The target is a bacterial DUF7660 domain-containing protein.

Target sequence: MNELNKKVQEIETREDFLCFMRMLINDINNNKWENNTLLNYLEGIEGWVDDMDGYFKNIKDFDALGKIENNQLDWKILAKIFLAATIYE

Starting binder sequence: GLEELVRARKELVRKLENGELTEDEAFREVVALLRALKAELRALLAAEEPDEEKIARVRDNIKYLRIAGRKIRYKEIFGVEVQ

Predicted structure:
């Protein structure tokens, strides 16, 4: 989990995202996720996307906040959705 | 049912605001109650004749609990202190 948190902050490119996703896929085999069913994971995605502007505002990531407000994503925001979905209710 | 969940949400929020729970207790109780509220929402949405008033109430309680537990949940997800 700490390695995923460090990696997610470093994402810039499509290739970075794919590397992160390989780490995330491996993580499910080695760690217990709170959202460990397909239904719970999808609900985690929905819940995080609904709440994530609050997160980016709190950490003062105004670039991400601006993109979200303009209905845009980047590879880092997308990766953070997948990471948050492992535990977010 | 729904009234029990609403009472539980109000009590949990009170405990969170008054600092009565450790971080681990707060995280686990927030997650457990959110799961119970979401299960109730799924049941209400699955009904042949959905009760819109109850659906709105459950959605409101989920929202209030998410707000009250925000700091702990961001810390648990990303390992960063927020606020």
């Amino acid at each position: 989990m700490n390695e995923l948190n460090k990696k997610v902050q470093e994402i810039e490119t499509r290739e970075d995202f794919l590397c992160f996703m390989r780490m995330l896929i491996n993580d499910i085999n080695n760690n217990k996720w709170e959202n460990n069913t397909l239904l719970n994971y999808l609900e985690g995605i929905e819940g995080w996307v609904d709440d994530m502007d609050g997160y980016f505002k709190n950490i003062k990531d105004f670039d991400a906040l601006g993109k979200i407000e303009n209905n845009q994503l980047d590879w880092k925001i997308l990766a953070k959705i997948f990471l948050a979905a492992t535990i977010y209710e | 049912g729904l009234e029990e969940l609403v009472r539980a949400r109000k009590e949990l929020v009170r405990k969170l605001e008054n600092g009565e729970l450790t971080e681990d207790e707060a995280f686990r109780e927030v997650v457990a109650l959110l799961r119970a509220l979401k299960a109730e929402l799924r049941a209400l949405l699955a009904a042949e004749e959905p009760d819109e008033e109850k659906i709105a109430r459950v959605r409101d309680n989920i929202k209030y609990l998410r707000i009250a537990g925000r700091k702990i949940r961001y810390k648990e997800i990303f390992g960063v202190e927020v606020q």

Every structure and binding outcome here is a computed prediction, with no measured affinity behind it.

## Mutant 1

What happens when the starting binder, our first reference, takes K to G at position 38 in helix 2 and F to Y at position 78 in helix 3?

The mutant comes out behind in the prediction. Neither design can be placed reliably on the target, so contacts cannot explain the difference. Glycine removes a positive charge and tends to destabilize helices, while tyrosine adds a polar hydroxyl, and either could matter. Both mutations are dropped.

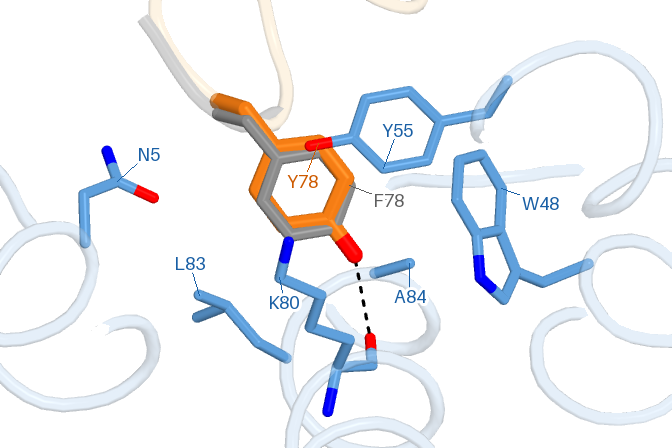
F to Y at binder position 78, with the old side chain in gray, the new one in orange and target residues including W48, Y55 and L83 in blue. Here and below, any dashes link polar atoms that lie close in one sampled model; some don't hold up in repeat predictions, and the text doesn't count them.

## Mutant 2

How does the binder fare with R to F at position 73, in helix 3?

This mutation is predicted to strengthen binding greatly. The binder now has a well-defined position on the target, with its F73 lying against the target's I87, Y88 and E89. An aromatic ring probably suits the nonpolar surfaces of isoleucine and tyrosine better than a flexible, charged arginine does. This mutant becomes the reference.

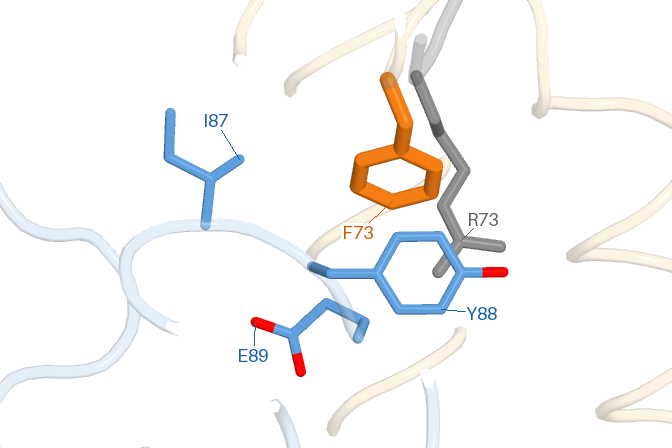
R to F at binder position 73, beside target I87, Y88 and E89.

## Mutant 3

What follows from K to R at position 38 together with F to V at position 73?

The pair is predicted to weaken binding. Binder K38 forms salt bridges with target E43 and E89, whereas arginine hydrogen-bonds to their backbones and pairs with target E46. At binder position 73, valine keeps target Y88 but no longer reaches I87 or E89. A new salt bridge from binder R66 to target D50 does not make up the difference. Either mutation could be responsible, and neither is kept.

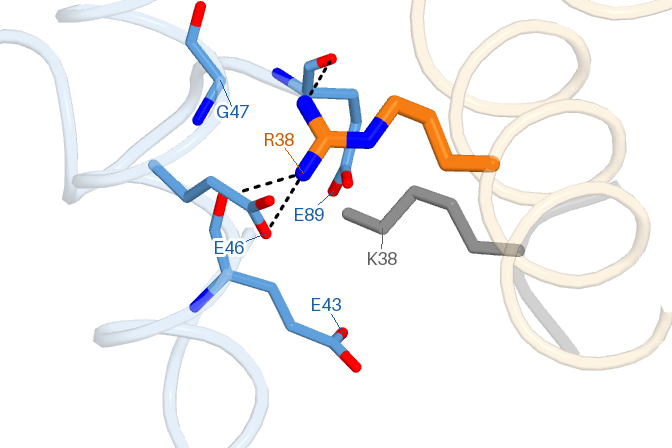
K to R at binder position 38, with target E43, E46, G47 and E89.

## Mutant 4

Suppose the binder takes L to M at position 37, G to A at position 69 and F to R at position 73. Where does it land?

It lands far behind in the prediction and loses its defined placement. Binder L37 in helix 2 and G69 in helix 3 have no lasting contact with the target in the reference. The return to arginine is the likeliest cause, since it undoes the mutation isolated in mutant 2. The reference stands.

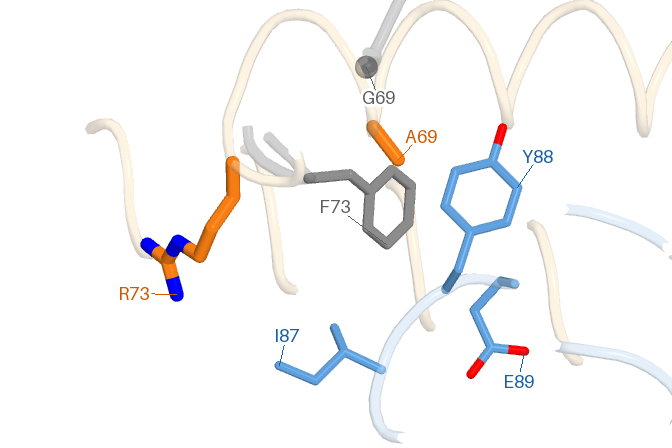
F to R at binder position 73 and G to A at position 69, with the mutant overlaid on the reference pose near target I87, Y88 and E89.

## Mutant 5

What is the effect of V to K at position 31, in helix 2, with R to M at position 70, in helix 3?

This mutant comes out ahead in the prediction. Binder V31 merely rests against target E89. Lysine forms a salt bridge with that residue, lies along target E34, and hydrogen-bonds to target N35 and the backbone of I87. Binder position 70 only grazes target N58 before and after, while binder R66 gains a salt bridge to target D50.

A long, positive side chain in an acidic patch is a plausible explanation, though the two mutations are not tested apart. Both pass into the new reference.

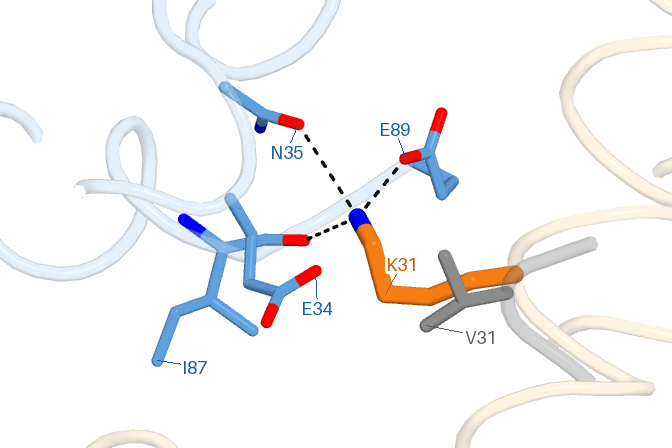
V to K at binder position 31, among target E34, N35, I87 and E89.

## Mutant 6

How do F to V at position 27, R to H at position 42 and F to M at position 78 act together?

They are predicted to weaken binding sharply. In binder helix 2, V27 loses the ring's contacts with target E34 and I87, and H42 offers target E43 a hydrogen bond in place of a salt bridge. Binder M78 still meets target W48, Y55 and K80 but misses L83 and A84. Binder K31 also shifts its salt bridge from target E89 to E34. The blame cannot be divided among the mutations, and all are discarded.

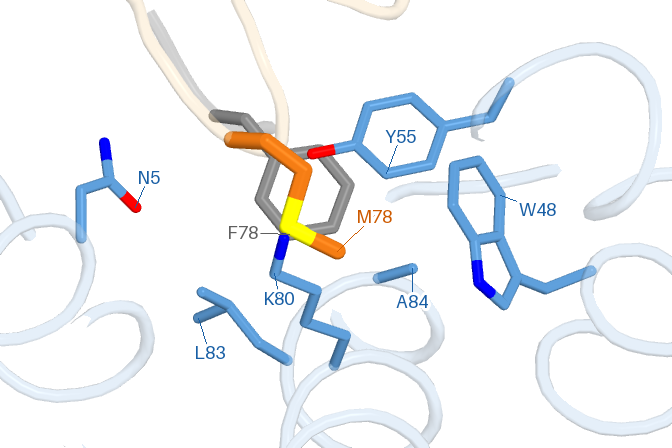
F to M at binder position 78, with target W48, Y55, K80, L83 and A84.

## Mutant 7

What does F to L at position 78 do by itself?

Leucine puts the design far behind in the prediction. It retains target W48, Y55 and L83 but loses K80 and A84. Nearby, binder I77 parts from target L83, and binder V82 from target N58. Being hydrophobic is apparently not enough here: a broad, flat ring seems to fill this partly aromatic site better. The binder keeps F78.

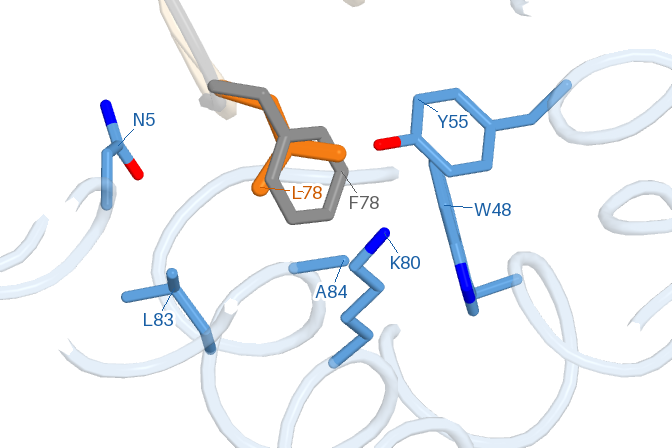
F to L at binder position 78, shown with target W48, Y55, K80, L83 and A84.

## Mutant 8

What if R to A at position 42 is paired with I to Y at position 77, in helix 3?

Predicted binding is much weaker, and no reliable arrangement of the complex emerges. In the reference, binder R42 touches target L39 and pairs with E43, while binder I77 nestles among target L83, A84, I87 and Y88. Alanine cannot form the salt bridge, and tyrosine may be too bulky for the nonpolar site, but their effects cannot be separated. Neither is carried forward.

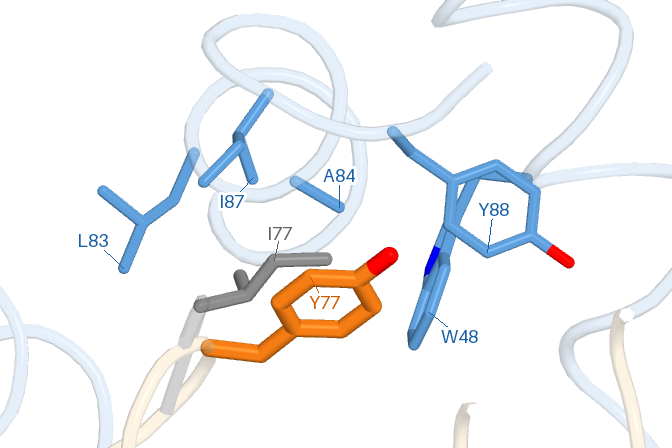
I to Y at binder position 77, near target W48, L83, A84, I87 and Y88.

## Mutant 9

How does K to R at position 38 fare alone?

It comes out behind in the prediction, although the charge is unchanged. Arginine keeps the salt bridge to target E43, adds a hydrogen bond to its backbone, and exchanges the bridge to target E89 for one to E46. Binder F73 also loses touch with target E89. A looser hold on that glutamate may be costly in this sequence, but the contacts give no clear verdict. The reference is unchanged.

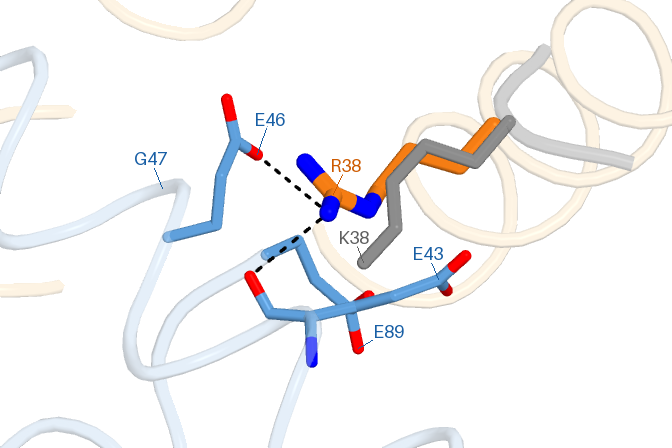
K to R at binder position 38, alongside target E43, E46, G47 and E89.

## Mutant 10

What comes of L to H at position 34 and R to H at position 35, neighbors in helix 2?

The computed result is a large loss in binding. Binder H34 touches target E89 as leucine does. Binder R35, however, has a salt bridge to target E89 and hydrogen bonds to target N35 and the E34 backbone, whereas H35 only brushes E89. Binder K38 loses its salt bridges too. Histidine, shorter than arginine and mostly neutral, probably serves this acidic patch poorly, though neither mutation is isolated. Both are dropped.

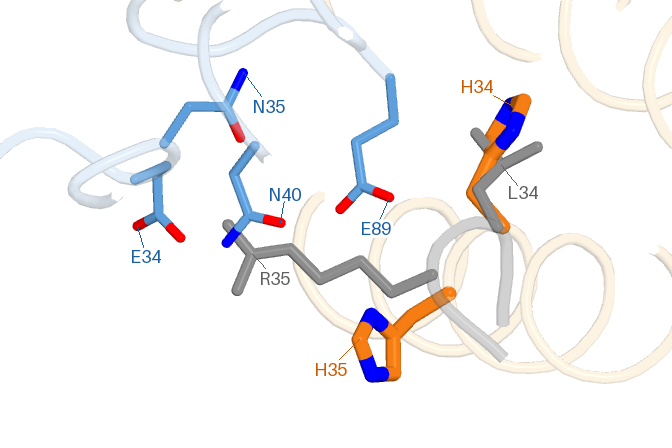
R to H at binder position 35 and L to H at position 34, with target E34, N35, N40 and E89.

## Mutant 11

Where do Y to H at position 74 and F to M at position 78, both in helix 3, leave the design?

They leave it far behind in the prediction. Binder H74 stays against target W48 and Y55, but hydrogen-bonds to target N58 instead of the Y55 backbone. Binder M78 loses target A84. Many contacts survive, so the drop may reflect how fully the smaller side chains cover this aromatic surface. The reference retains Y74 and F78.

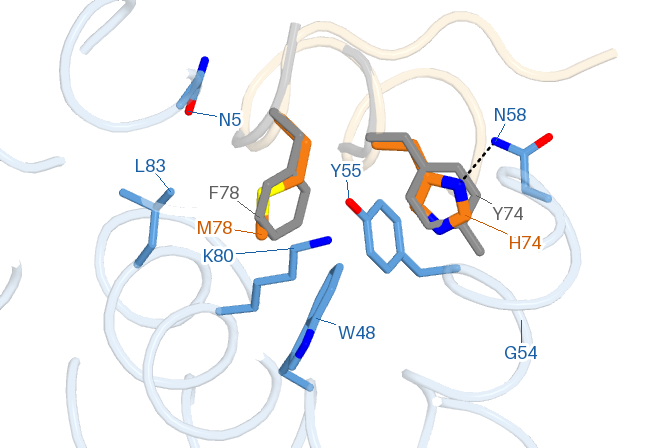
F to M at binder position 78 and Y to H at position 74, with target residues including W48, Y55, N58 and L83.

## Mutant 12

What happens with R to V at position 35 and R to G at position 42?

These mutations are predicted to weaken binding greatly, and the binder's placement becomes uncertain. Neither new residue can replace the salt bridges from binder R35 to target E89 and from binder R42 to target E43. Both also favor helices less than arginine does, so lost charge and a less stable helix 2 may each contribute. The arginines stay.

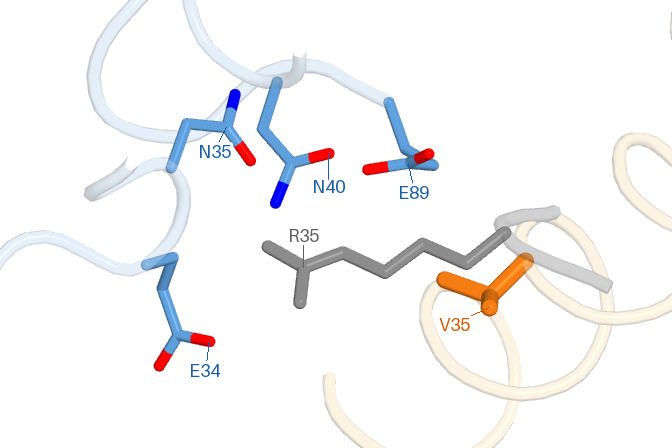
R to V at binder position 35, near target E34, N35, N40 and E89.

## Mutant 13

What does a charge reversal in helix 3, E to K at position 76, do?

The mutant comes out about level in the prediction. Binder E76 leans on target I87 without forming a salt bridge, and lysine only skims the same residue. Binder R42 also loses contact with target L39. With no charged partner on the target, position 76 seems to tolerate either sign. The reference stays as it is.

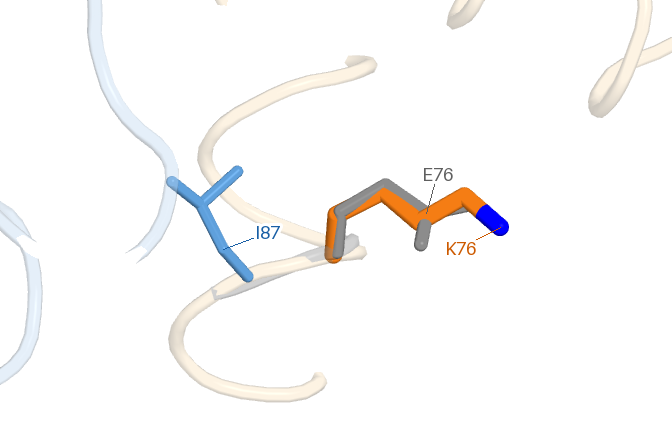
E to K at binder position 76, beside target I87.

## Mutant 14

How does the design respond to F to N at position 73?

Predicted binding falls steeply. Asparagine touches target Y88 but gives up I87 and E89. Elsewhere, binder R66 loses its salt bridge to target D50, and binder E76 leaves target I87. A small polar amide presumably cannot cover the nonpolar surface that the ring does, so the binder keeps F73.

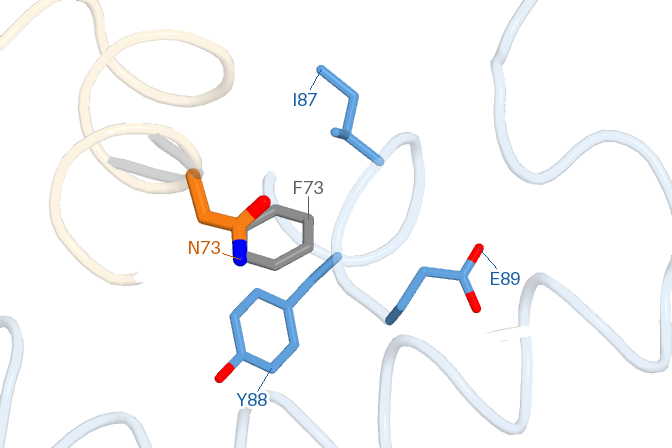
F to N at binder position 73, with target I87, Y88 and E89.

## Mutant 15

What results from F to I at position 27, R to I at position 35 and I to V at position 77?

The mutant falls far behind in the prediction, with no dependable binding geometry. The mutations remove the ring that meets target E34 and I87, take a positive partner from target E89, and shorten a side chain facing target L83 and Y88. Any of these could contribute, and none is kept.

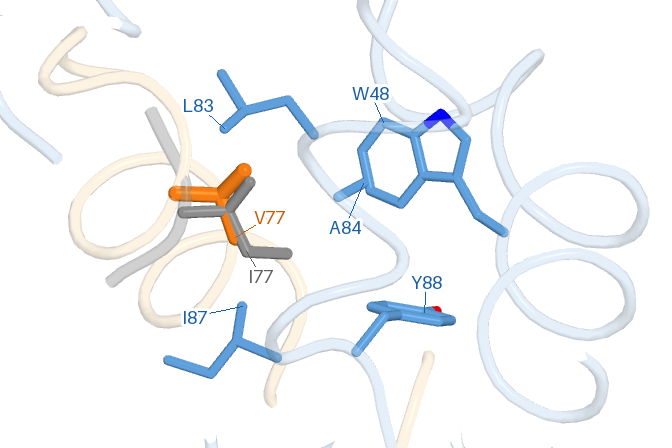
I to V at binder position 77, near target W48, L83, A84, I87 and Y88.

## Mutant 16

And what does I to V at position 77 do on its own?

It is predicted to weaken binding by a wide margin. Valine, just one carbon smaller, keeps target A84 and I87 but loses L83 and Y88, and binder R66 also comes away from target Y88. A new backbone hydrogen bond to target N5 does not compensate. The site appears to need isoleucine's reach, and this mutation could account for much of mutant 15's result. Binder I77 remains.

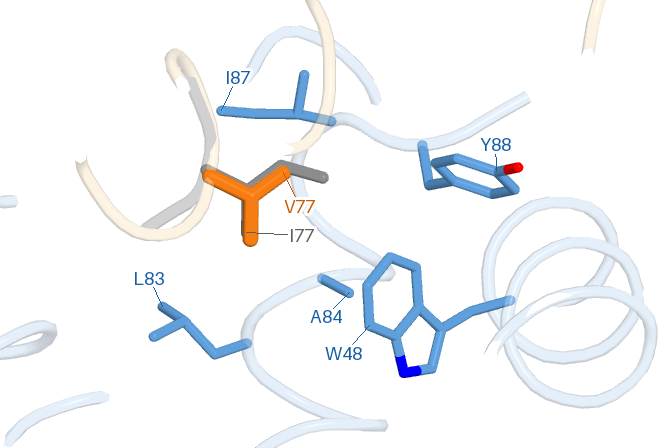
I to V at binder position 77, shown with target W48, L83, A84, I87 and Y88.

## Mutant 17

How do K to R at position 38, G to A at position 69 and E to K at position 76 fare in combination?

Together they are predicted to strengthen binding, and all three enter the reference. Binder R38 trades lysine's salt bridges with target E43 and E89 for hydrogen bonds to their backbones and a bridge to target E46. Binder A69 has no lasting target contact, and binder K76 only grazes target I87. Elsewhere, binder K63 gains salt bridges to target D50 and D51, while binder F73 loses target E89.

Alone, the arginine comes out behind and the lysine level, so the gain seems to need the alanine or the combination. Alanine may steady helix 3, and added positive charge may suit the acidic surface, but neither idea is isolated here.

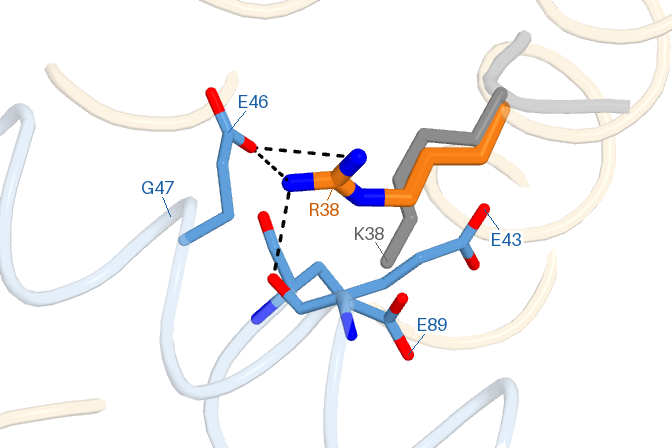
K to R at binder position 38, near target E43, E46, G47 and E89.

## Mutant 18

What is the outcome of F to T at position 73?

Threonine comes out far behind in the prediction. It keeps target Y88 and loses I87, as valine and asparagine do at this position. Binder R38 also loses its hydrogen bond to the target E89 backbone, and binder R42 its contact with target L39. The recurring pattern suggests that spanning target I87 and Y88 takes a large nonpolar side chain. Binder F73 is retained.

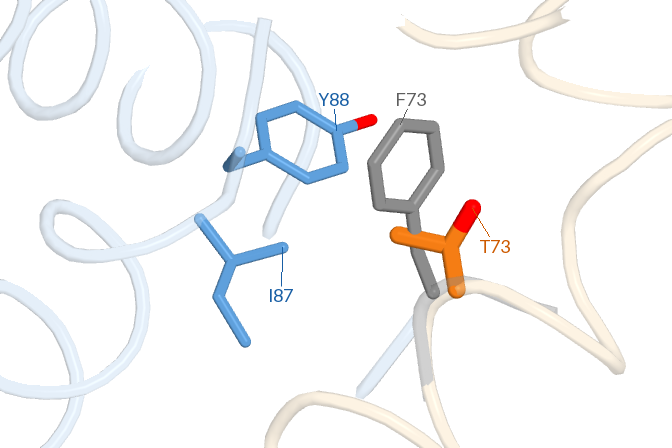
F to T at binder position 73, beside target I87 and Y88.

## Mutant 19

What follows from R to S at position 66, in helix 3?

The mutation is predicted to weaken binding. Binder R66 forms salt bridges with target D50 and D51, lies against target Y88 and hydrogen-bonds to the E89 backbone. Serine makes only glancing contact with target D51 and Y88. Binder helix 2 gains some contacts, but its R35 and R38 lose hydrogen bonds. Arginine's length and charge probably both help it link these parts of the target, and it is kept.

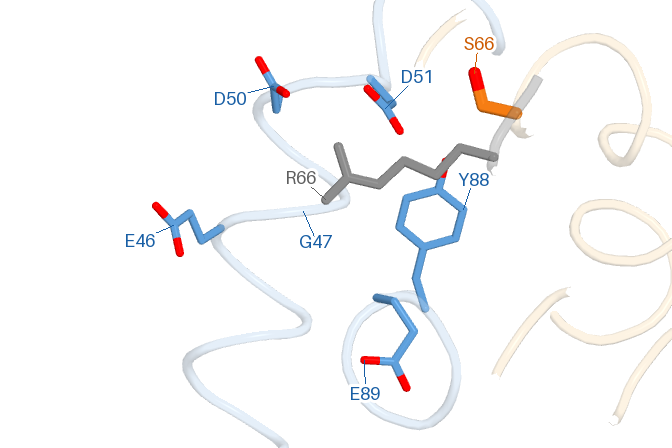
R to S at binder position 66, with target residues including D50, D51, Y88 and E89.

## What the target wants

The best design overall is mutant 17, which comes out far ahead of the start in the prediction and has a confidently modelled interface. It carries V to K at position 31, K to R at position 38, G to A at position 69, R to M at position 70, R to F at position 73 and E to K at position 76.

Final binder sequence: GLEELVRARKELVRKLENGELTEDEAFREVKALLRALRAELRALLAAEEPDEEKIARVRDNIKYLRIAAMKIFYKKIFGVEVQ

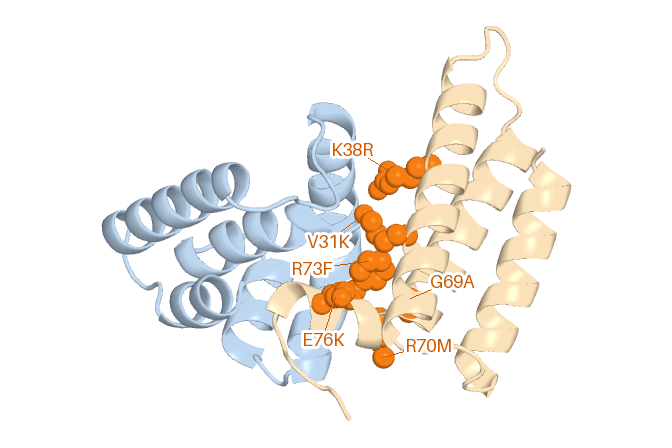
The final complex, with the target in pale blue, the binder in pale orange and side chains that differ from the start as orange spheres.

The predictions favor a closely fitted hydrophobic face on binder helix 3. Single mutations support phenylalanine at position 73 across target I87 and Y88, isoleucine at 77 among target L83, A84, I87 and Y88, and phenylalanine at 78 against target W48, Y55, K80, L83 and A84. Binder Y74, and F27 in helix 2, extend this face with further aromatic rings, though the evidence for them comes only from combined mutations.

Around that face, the predictions favor long, positive side chains that meet the target's acidic residues. Binder K31 and R35 pair with target E89, binder R42 with target E43, and binder K63 and R66 with target D50 and D51. Of these, only R66 is tested alone. At binder position 38, arginine is favored over lysine only in the company of A69 and K76, while position 76 by itself accepts either charge.

The predictions argue against smaller or more polar side chains at binder positions 73, 77 and 78, even mild-looking swaps such as isoleucine to valine or phenylalanine to leucine. They also argue against replacing the binder's salt-bridging arginines with short or neutral residues.